# Nanobody substitutions against thymidylate synthase

The target was thymidylate synthase from Bacilli.

Target sequence: MDIVEEALCFGWVDGLHKSSDETGLAQRLTPRKENSNWTELNKERARRLIKLGLMTDEGQKVLPDLSPKSFKIIKPVKRALKRDPKVWDNFNQFPDLYQRVRVDGVQSRLKFSKPQSYKHRLHKLVKKTRANEMYGGWCDNGRLLHY

Starting nanobody, numbered sequentially along the chain: EVQLLESGGGEVQPGGSLRLSCAASGFISSFVRMSWYRQAPGKQREWVSTIKRNGNINYAESVKGRFTISRDNAKNTLYLQMSSLRAEDTAVYYCAAKKPNDDTVGLDSGDEGYYWGQGTLVTVKP

The predicted pose of the binder on its target:
């Protein structure tokens, strides 16, 4: 179990980063508040931990809505993926988790007011999808597949 | 409306073979992927194998080398050839198929985006 999984099990969140020495940032774990922002990747990590019986009572108290309907594609992203039928066909054949994690990674840039990052991520998603290629981290080395 | 109907289940001795079929009432070419799942008594449903529209095939590690998934578009049928069967393969086997979903991305659980059969029982005798 890695530190992200352990934090989720106990209802913690990655806290403030400090550059307290030359070798890196100090990382602080703090209790996660109810209704905190959750990435689709972290939601899937939570779904797995619950199914495995590893989620503590503290973790259970701060879980978001984990229903399959909790995530929707926004119109601009959907339009971009559908513009080329080859892209749309390739995208729909990728694993469901990959689709959700990548679209979340694109859409979050608009949610956090990062329009240039949004444009770059959307372009990369379309380009890789046209080539029938997946990219980036999305399945925790297979742990998030078929659990 | 698409309906999936499994057949081919039954009792078999260890080391034996069975072929499961899943007949579809619609065109199976319209699905982006078709899969086999299984559920043993008292256990959660587990994935067995998937074949995608583009022909790409994947297997669960527990069945790799023993099970073969295939499809016949002319007969609108998905198959699972099972060999070297073991007691732990005893389960109800389900066929599942996914169509593209325009408004919802990445749903990989529940009934949204998937069609399911009613299942066929495979029993491997001790």
């Amino acid at each position: 179990m890695d530190i992200v999984e352990e934090a989720l099990c106990f209802g913690w969140v990655d806290g403030l980063h400090k550059s307290s020495d030359e070798t890196g940032l100090a990382q602080r774990l703090t209790p996660r508040k109810e209704n905190s922002n959750w990435t689709e990747l972290n939601k899937e990590r939570a779904r797995r931990l619950i199914k495995l019986g590893l989620m503590t009572d503290e973790g259970q108290k701060v879980l978001p809505d984990l229903s399959p309907k909790s995530f929707k594609i926004i119109k601009p992203v959907k339009r971009a993926l559908k513009r080329d039928p080859k892209v749309w066909d390739n995208f729909n054949q990728f694993p469901d988790l990959y689709q959700r994690v990548r679209v979340d990674g694109v859409q979050s840039r608009l949610k956090f007011s990062k329009p240039q990052s949004y444009k770059h991520r959307l372009h990369k998603l379309v380009k890789k999808t046209r080539a029938n290629e997946m990219y980036g981290g999305w399945c925790d080395n297979g742990r998030l597949l078929h659990y | 409306e698409v309906q999936l109907l499994e057949s081919g289940g039954g009792e078999v001795q260890p080391g034996g073979s069975l072929r499961l079929s899943c007949a579809a009432s619609g065109f199976i070419s319209s699905f982006v992927r078709m899969s086999w799942y299984r559920q043993a008594p008292g256990k959660q449903r587990e994935w067995v194998s998937t074949i995608k529209r583009n022909g790409n095939i994947n297997y669960a590690e527990s069945v790799k080398g023993r099970f073969t998934i295939s499809r016949d578009n002319a007969k609108n049928t998905l198959y699972l050839q099972m060999s070297s069967l073991r007691a732990e393969d005893t389960a109800v086997y389900y066929c599942a198929a996914k169509k593209p979903n325009d408004d919802t991305v990445g749903l990989d659980s529940g009934d949204e985006g998937y069609y399911w059969g009613q299942g066929t029982l495979v029993t491997v005798k001790p």

All structures and binding outcomes here were predicted by computation, and none was measured.

## 1. R53H and K98H

Together, R53H and K98H left the nanobody a weaker predicted binder. They replaced long, positively charged side chains in CDR2 and CDR3 with shorter, mostly neutral histidines. Neither the start nor the mutant could be placed reliably on the target, so contacts offered no explanation. The starting design remained the reference, the best design so far and the basis for the next mutant.

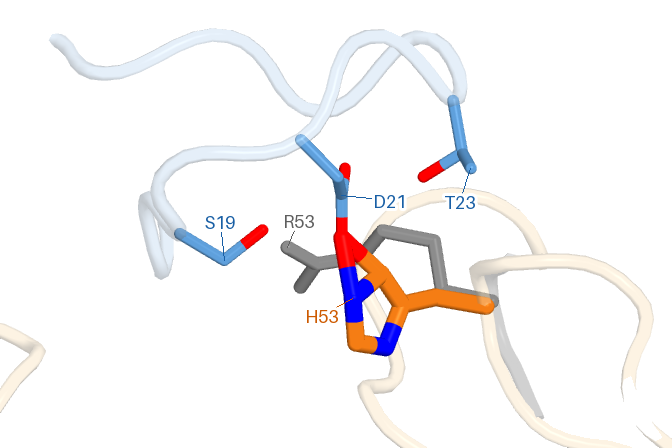
R53H near target Ser19, Asp21 and Thr23, with the reference laid onto the mutant's pose, the old side chain in gray, the new one in orange and target residues in blue. Throughout, dashed lines are the polar contacts of just the one model drawn; a bond that most other predictions lack is treated as absent in the text.

## 2. D102P

According to the structural model, D102P decreased binding to the target. Proline removed a negative charge from CDR3 and restricted its backbone. Either effect could have mattered, but the binding geometry was uncertain before and after. The reference kept Asp102.

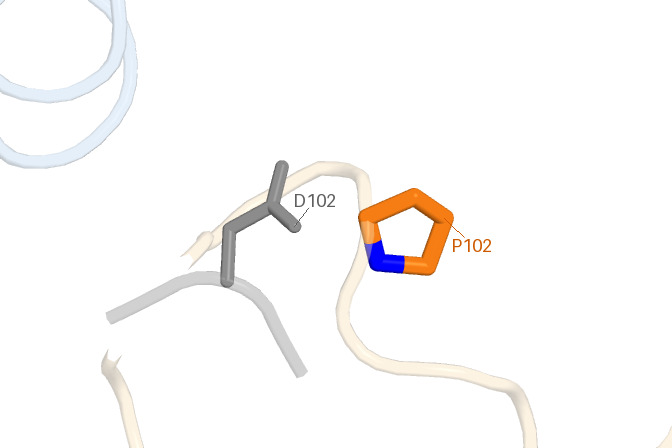
D102P with the reference laid onto the mutant's pose and no target residue near enough to be drawn.

## 3. P100R and D108G

The P100R and D108G substitutions compromised predicted affinity for the target. They made CDR3 more positive and probably more flexible. With still no dependable placement of the nanobody, the loss could not be traced to a contact or to either substitution, and both were dropped.

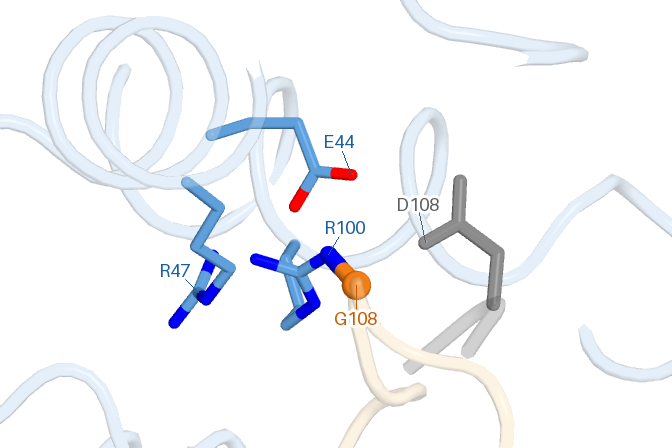
D108G near target Glu44, Arg47 and Arg100, with the reference laid onto the mutant's pose.

## 4. P100V and D108R

P100V with D108R made the nanobody a stronger predicted binder. The complex now had a well-defined arrangement, with both CDR3 positions in the interface. Binder Val100 rested against target Trp88 and Asn92, a plausible fit for a small hydrophobic side chain beside an aromatic ring.

Binder Arg108 formed a salt bridge with target Glu44 and lay against target Arg47 and Arg100 despite their like charge. Arginines can stack, especially when a nearby carboxylate offsets the repulsion, which may explain why this patch accepted another. Neither substitution was tested alone, and both entered the new reference.

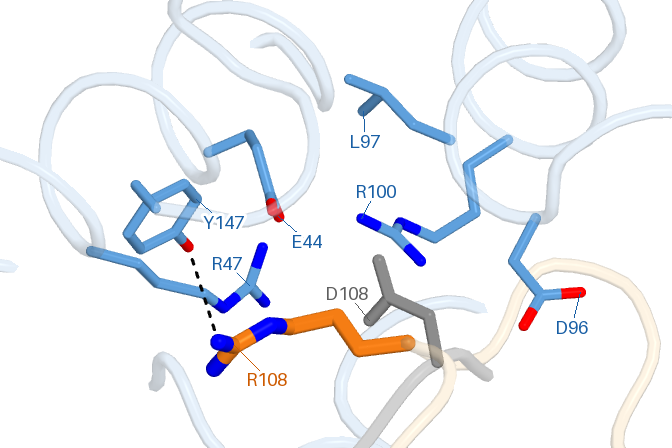
D108R among target Glu44, Arg47, Asp96, Leu97, Arg100 and Tyr147.

## 5. S109G

In the structural model, S109G left binding essentially unaffected. Ser109 in CDR3 had no persistent contact with the target, and glycine only grazed target Pro68. The serine hydroxyl therefore seemed to contribute little. The reference was unchanged.

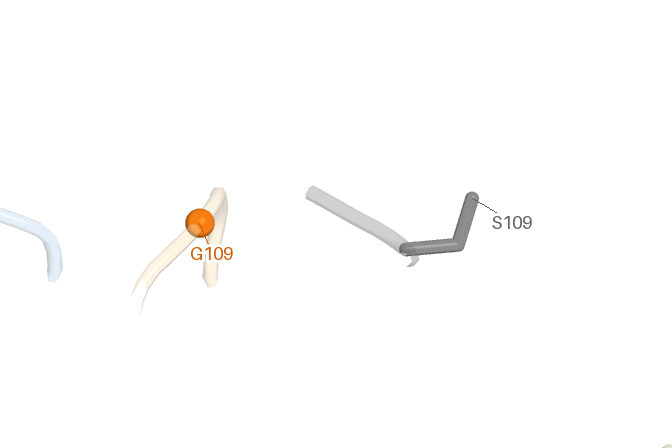
S109G with the reference laid onto the mutant's pose and no target residue within drawing range.

## 6. V32T and G106N

The V32T and G106N pair severely compromised predicted affinity. In the reference, Val32 of CDR1 sat against target Asn92, while the backbone of Gly106 in CDR3 hydrogen-bonded to target Gln99 and Arg100. The mutant could no longer be positioned with confidence.

Glycine lets a backbone approach a surface closely, so asparagine may have crowded the target helix. Threonine also made binder position 32 more polar, and the two effects could not be separated. Neither substitution was kept.

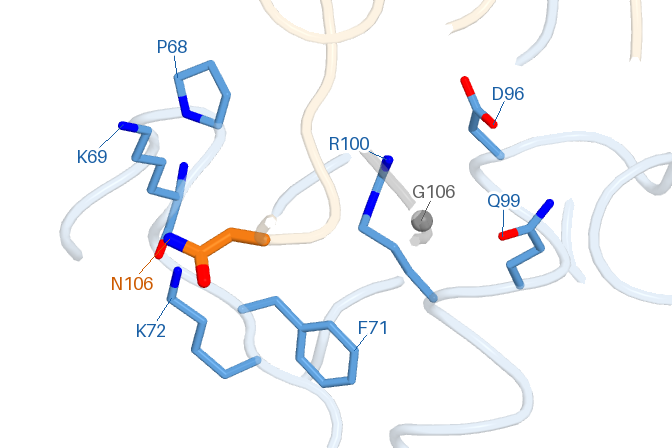
G106N laid onto the reference pose, near target Pro68, Lys69, Phe71, Lys72, Asp96, Gln99 and Arg100.

## 7. K52L

K52L left the nanobody a much stronger predicted binder. Lys52 in CDR2 had leaned on target Gln93 and hydrogen-bonded to its backbone, whereas leucine made only marginal contact with that residue. The contacts thus did not explain the gain. Leucine may have avoided the cost of partly burying a charge, or helped the neighbouring loops settle. This mutant became the reference.

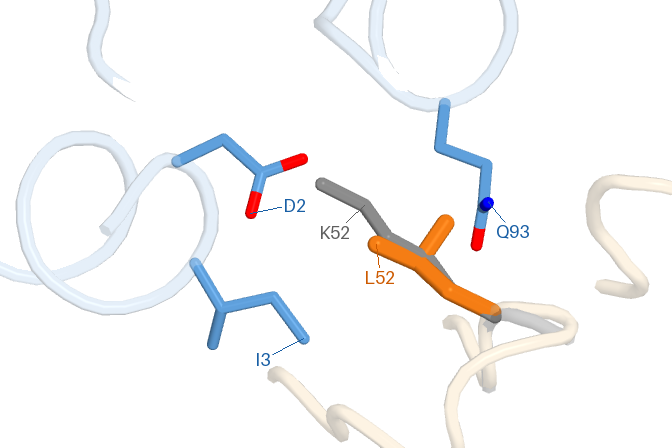
K52L near target Asp2, Ile3 and Gln93, with the earlier reference laid onto the mutant's pose.

## 8. V100K

According to the structural model, V100K sharply decreased binding. Valine's packing against target Trp88 and Asn92 disappeared, and lysine found no lasting partner. The salt bridge from binder Asp102 to target Lys82 was also lost, suggesting that the disturbance spread along CDR3.

The site appeared to prefer a compact nonpolar side chain to a long charged one. Mutant 3, with arginine here, was consistent with that reading, although it carried a second change. The reference retained Val100.

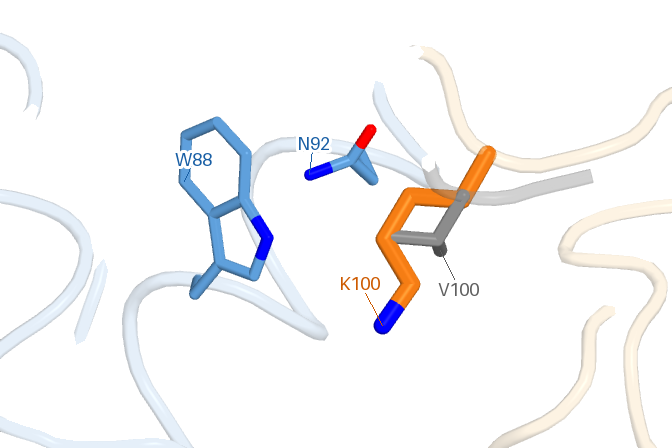
V100K beside target Trp88 and Asn92.

## 9. T104Y and S109P

The T104Y and S109P substitutions boosted predicted affinity. In CDR3, Thr104 had only brushed target Asn92, but tyrosine lay against target Lys69 and Lys72, whose long aliphatic stems and positive tips suit an aromatic ring. Binder position 109 stayed in faint contact with target Asp96.

Elsewhere, binder Asp103 gained a backbone-to-backbone hydrogen bond with target Ile73, binder Val105 reached target Val103, and binder Leu52 settled against target Gln93. Binder Val32 lost its packing against target Asn92. Tyrosine made the more visible change, but proline could have helped by stiffening the loop, so the credit stayed with the pair. Both were carried forward.

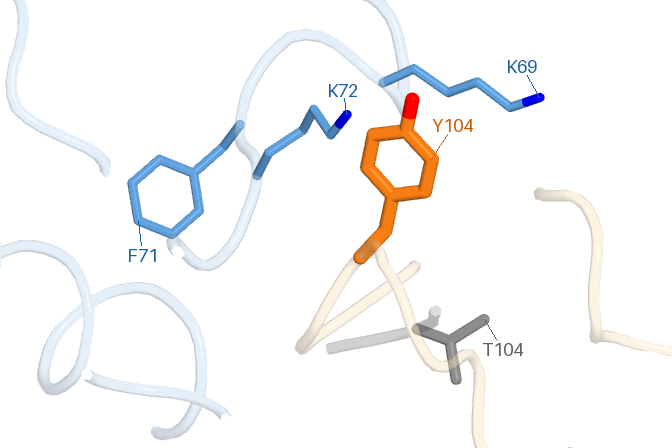
T104Y beside target Lys69, Phe71 and Lys72.

## 10. V105K and R108G

V105K with R108G left the nanobody a far weaker predicted binder. Binder Val105 had occupied a largely hydrophobic patch formed by target Ile73, Phe91, Gln99 and Val103, while lysine merely skimmed target Pro68 and Phe71. Removing the side chain of binder Arg108 cost the salt bridge to target Glu44, the hydrogen bond to target Tyr147 and the packing against the target's arginines.

The nanobody shifted, and its Asp103 lost its bonds to target Ile73 and Lys78. New packing by binder Tyr104 and Pro109 did not compensate. Either substitution could have driven the loss, and both were discarded.

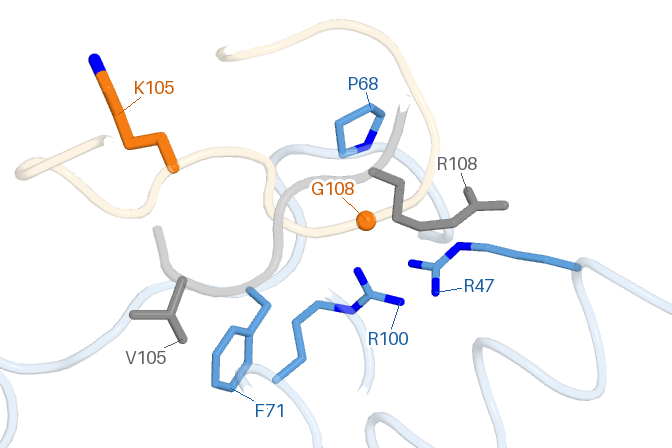
R108G and V105K near target Arg47, Pro68, Phe71 and Arg100, with the reference laid onto the mutant's pose.

## 11. L107H

The structural model indicated that L107H decreased binding. Both side chains at this CDR3 position made only glancing contact with target Pro68 and Asp96, so the cost was probably indirect. Binder Asp103 lost its backbone bond to target Ile73, binder Arg108 its packing against target Arg100, and framework Gln44 its contact with target Lys51. Leucine may have supported the loop's shape, and it stayed in the reference.

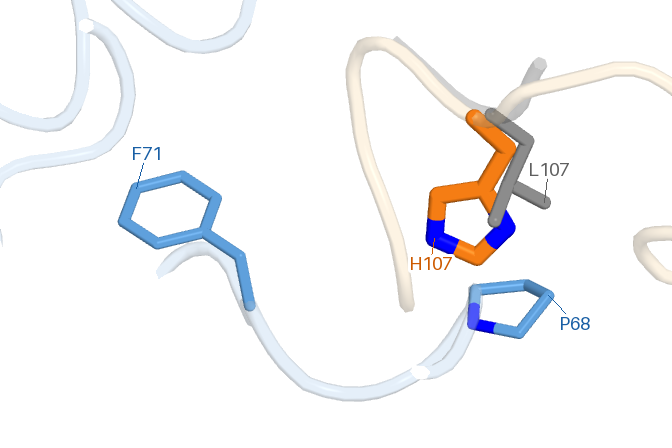
L107H beside target Pro68 and Phe71.

## 12. G106P

The G106P substitution compromised modelled affinity. The backbone hydrogen bond to target Arg100 survived, but the one to target Gln99 did not, consistent with proline's missing amide hydrogen and restricted geometry. Next door, binder Val105 withdrew from target Phe91 and Val103, although binder Leu107 gained packing against target Arg47 and Arg100. Glycine seemed to let this stretch sit closely on the target, and it was retained.

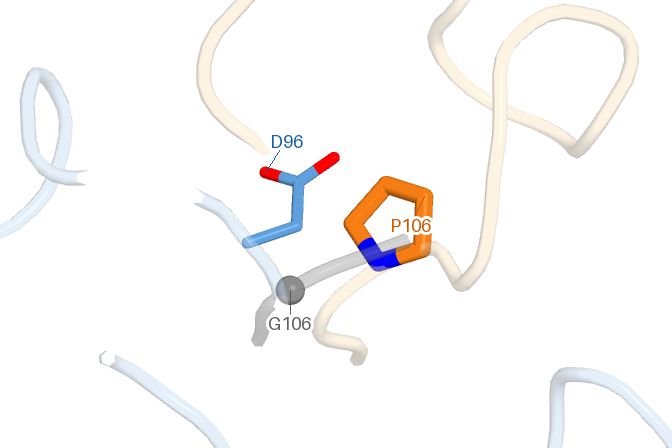
G106P near target Asp96, with the reference laid onto the mutant's pose.

## 13. D103P and G106A

D103P with G106A made the nanobody a much weaker predicted binder. In the reference, binder Asp103 bonded to the backbone of target Ile73 and formed a salt bridge with target Lys78, while binder Gly106 bonded to target Gln99 and Arg100. The mutant had no reliable binding arrangement. Proline may have disrupted the backbone pairing, and even alanine's methyl group may have been too large, but their shares were unresolved. Neither was adopted.

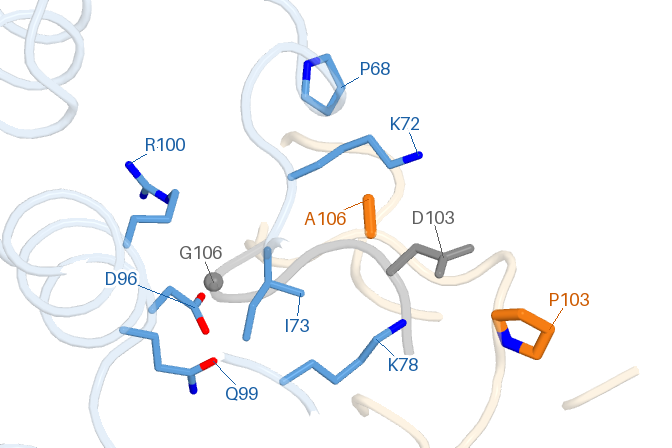
D103P and G106A laid onto the reference pose, near target Pro68, Lys72, Ile73, Lys78, Asp96, Gln99 and Arg100.

## 14. Y114Q

According to the structural model, Y114Q decreased binding. Tyr114 in CDR3 had hydrogen-bonded to target Asp96. Glutamine made no stable contact, perhaps because it lacked the reach and rigidity of the ring. Binder Lys98 gained packing against that aspartate, but binder Gln44, Leu52 and Asp103 lost their respective interactions with target Lys51, Gln93 and Ile73. The reference kept the tyrosine.

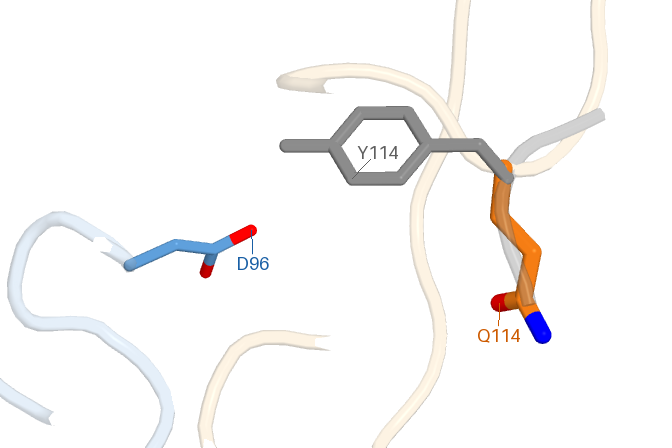
Y114Q beside target Asp96.

## 15. D111W

The D111W substitution spared predicted affinity, leaving it about the same. Asp111 in CDR3 had rested on target Pro68, and tryptophan extended that contact to target Arg47 and Arg100. The added packing may have been offset by the loss of a negative charge near those arginines. The substitution was not carried forward.

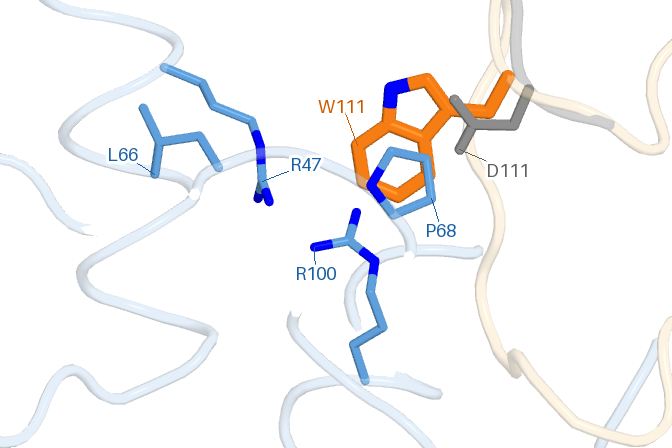
D111W among target Arg47, Leu66, Pro68 and Arg100.

## 16. D103Y and Y104Q

D103Y with Y104Q left the nanobody a weaker predicted binder. Binder Tyr103 preserved the backbone bond to target Ile73 but could not form the salt bridge to target Lys78. Binder Gln104 traded aromatic packing against target Lys69 and Lys72 for a hydrogen bond to the backbone of target Pro68. Binder Tyr114 also lost its bond to target Asp96. Both substitutions plausibly worsened the match to this lysine-rich surface, and neither was kept.

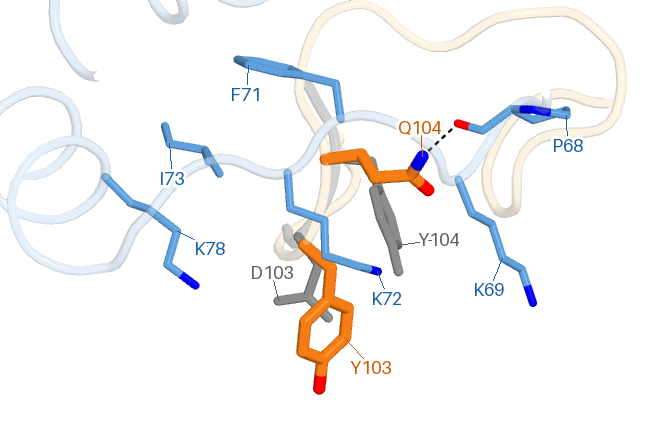
Y104Q and D103Y near target Pro68, Lys69, Phe71, Lys72, Ile73 and Lys78.

## 17. D103E

In the structural model, D103E left binding about the same. Glutamate kept the backbone bond to target Ile73 and switched its salt bridge from target Lys78 to target Lys72, against which it also packed. Either lysine therefore seemed an adequate partner. Framework Gln44 lost contact with target Lys51 at no evident cost. The reference retained Asp103.

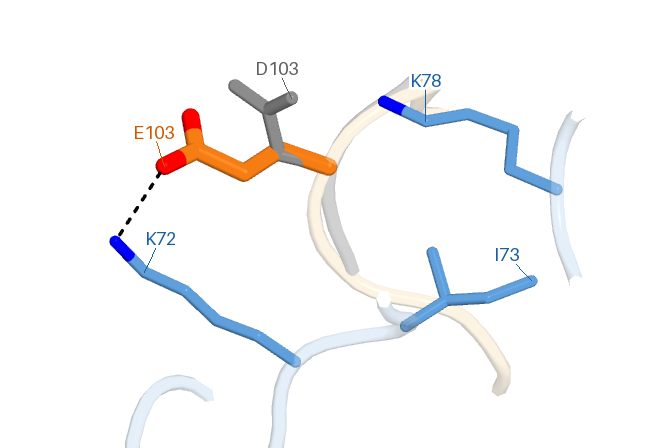
D103E beside target Lys72, Ile73 and Lys78.

## The final design

Mutant 9 was the best design overall, carrying K52L, P100V, T104Y, D108R and S109P. It was predicted to bind far better than the start, with a confidently modelled interface.

Final sequence: EVQLLESGGGEVQPGGSLRLSCAASGFISSFVRMSWYRQAPGKQREWVSTILRNGNINYAESVKGRFTISRDNAKNTLYLQMSSLRAEDTAVYYCAAKKVNDDYVGLRPGDEGYYWGQGTLVTVKP

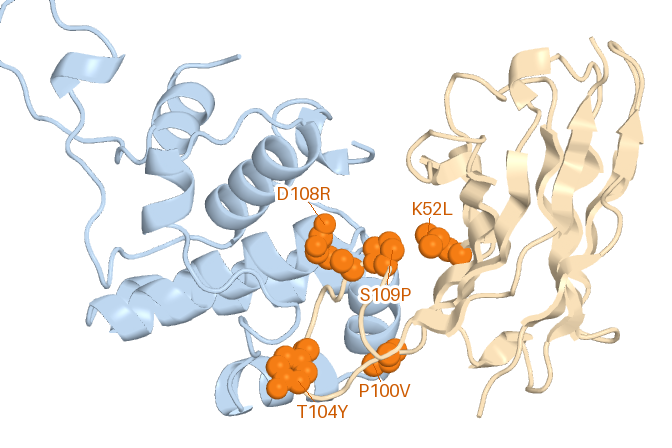
The whole final complex, with the target in pale blue, the binder in pale orange and side chains that differ from the start as orange spheres.

## What the predictions favored

The predictions favored an interface carried mainly by CDR3. Compact hydrophobic side chains suited binder positions 100 and 105, the first against target Trp88 and the second against target Ile73, Phe91 and Val103. Glycine was preferred at binder position 106, where the backbone met target Gln99 and Arg100. The target's lysines were matched by acids at binder positions 102 and 103, with either aspartate or glutamate serving at 103, and by binder Tyr104. Binder Arg108 engaged target Glu44 and Tyr147. The support for binder positions 104, 105 and 108 came from contacts and paired substitutions, so it was less direct.

Around that core, target Asp96 took a hydrogen bond from binder Tyr114 and salt bridges from binder Arg33 and Lys98, while target Asp89 paired with binder Arg53. Leucine was strongly favored over lysine at binder position 52, and preferred to histidine at 107 despite little direct contact. Binder positions 109 and 111 tolerated the changes tried.

In the binder, the predictions argued against long charged side chains at 100 and 105, any replacement of Gly106, proline at 102 or 103, and removal of the side chains that reached the target's acidic residues. They favored small nonpolar groups on the hydrophobic patches, matched charges around them and a CDR3 backbone free to hydrogen-bond to the target.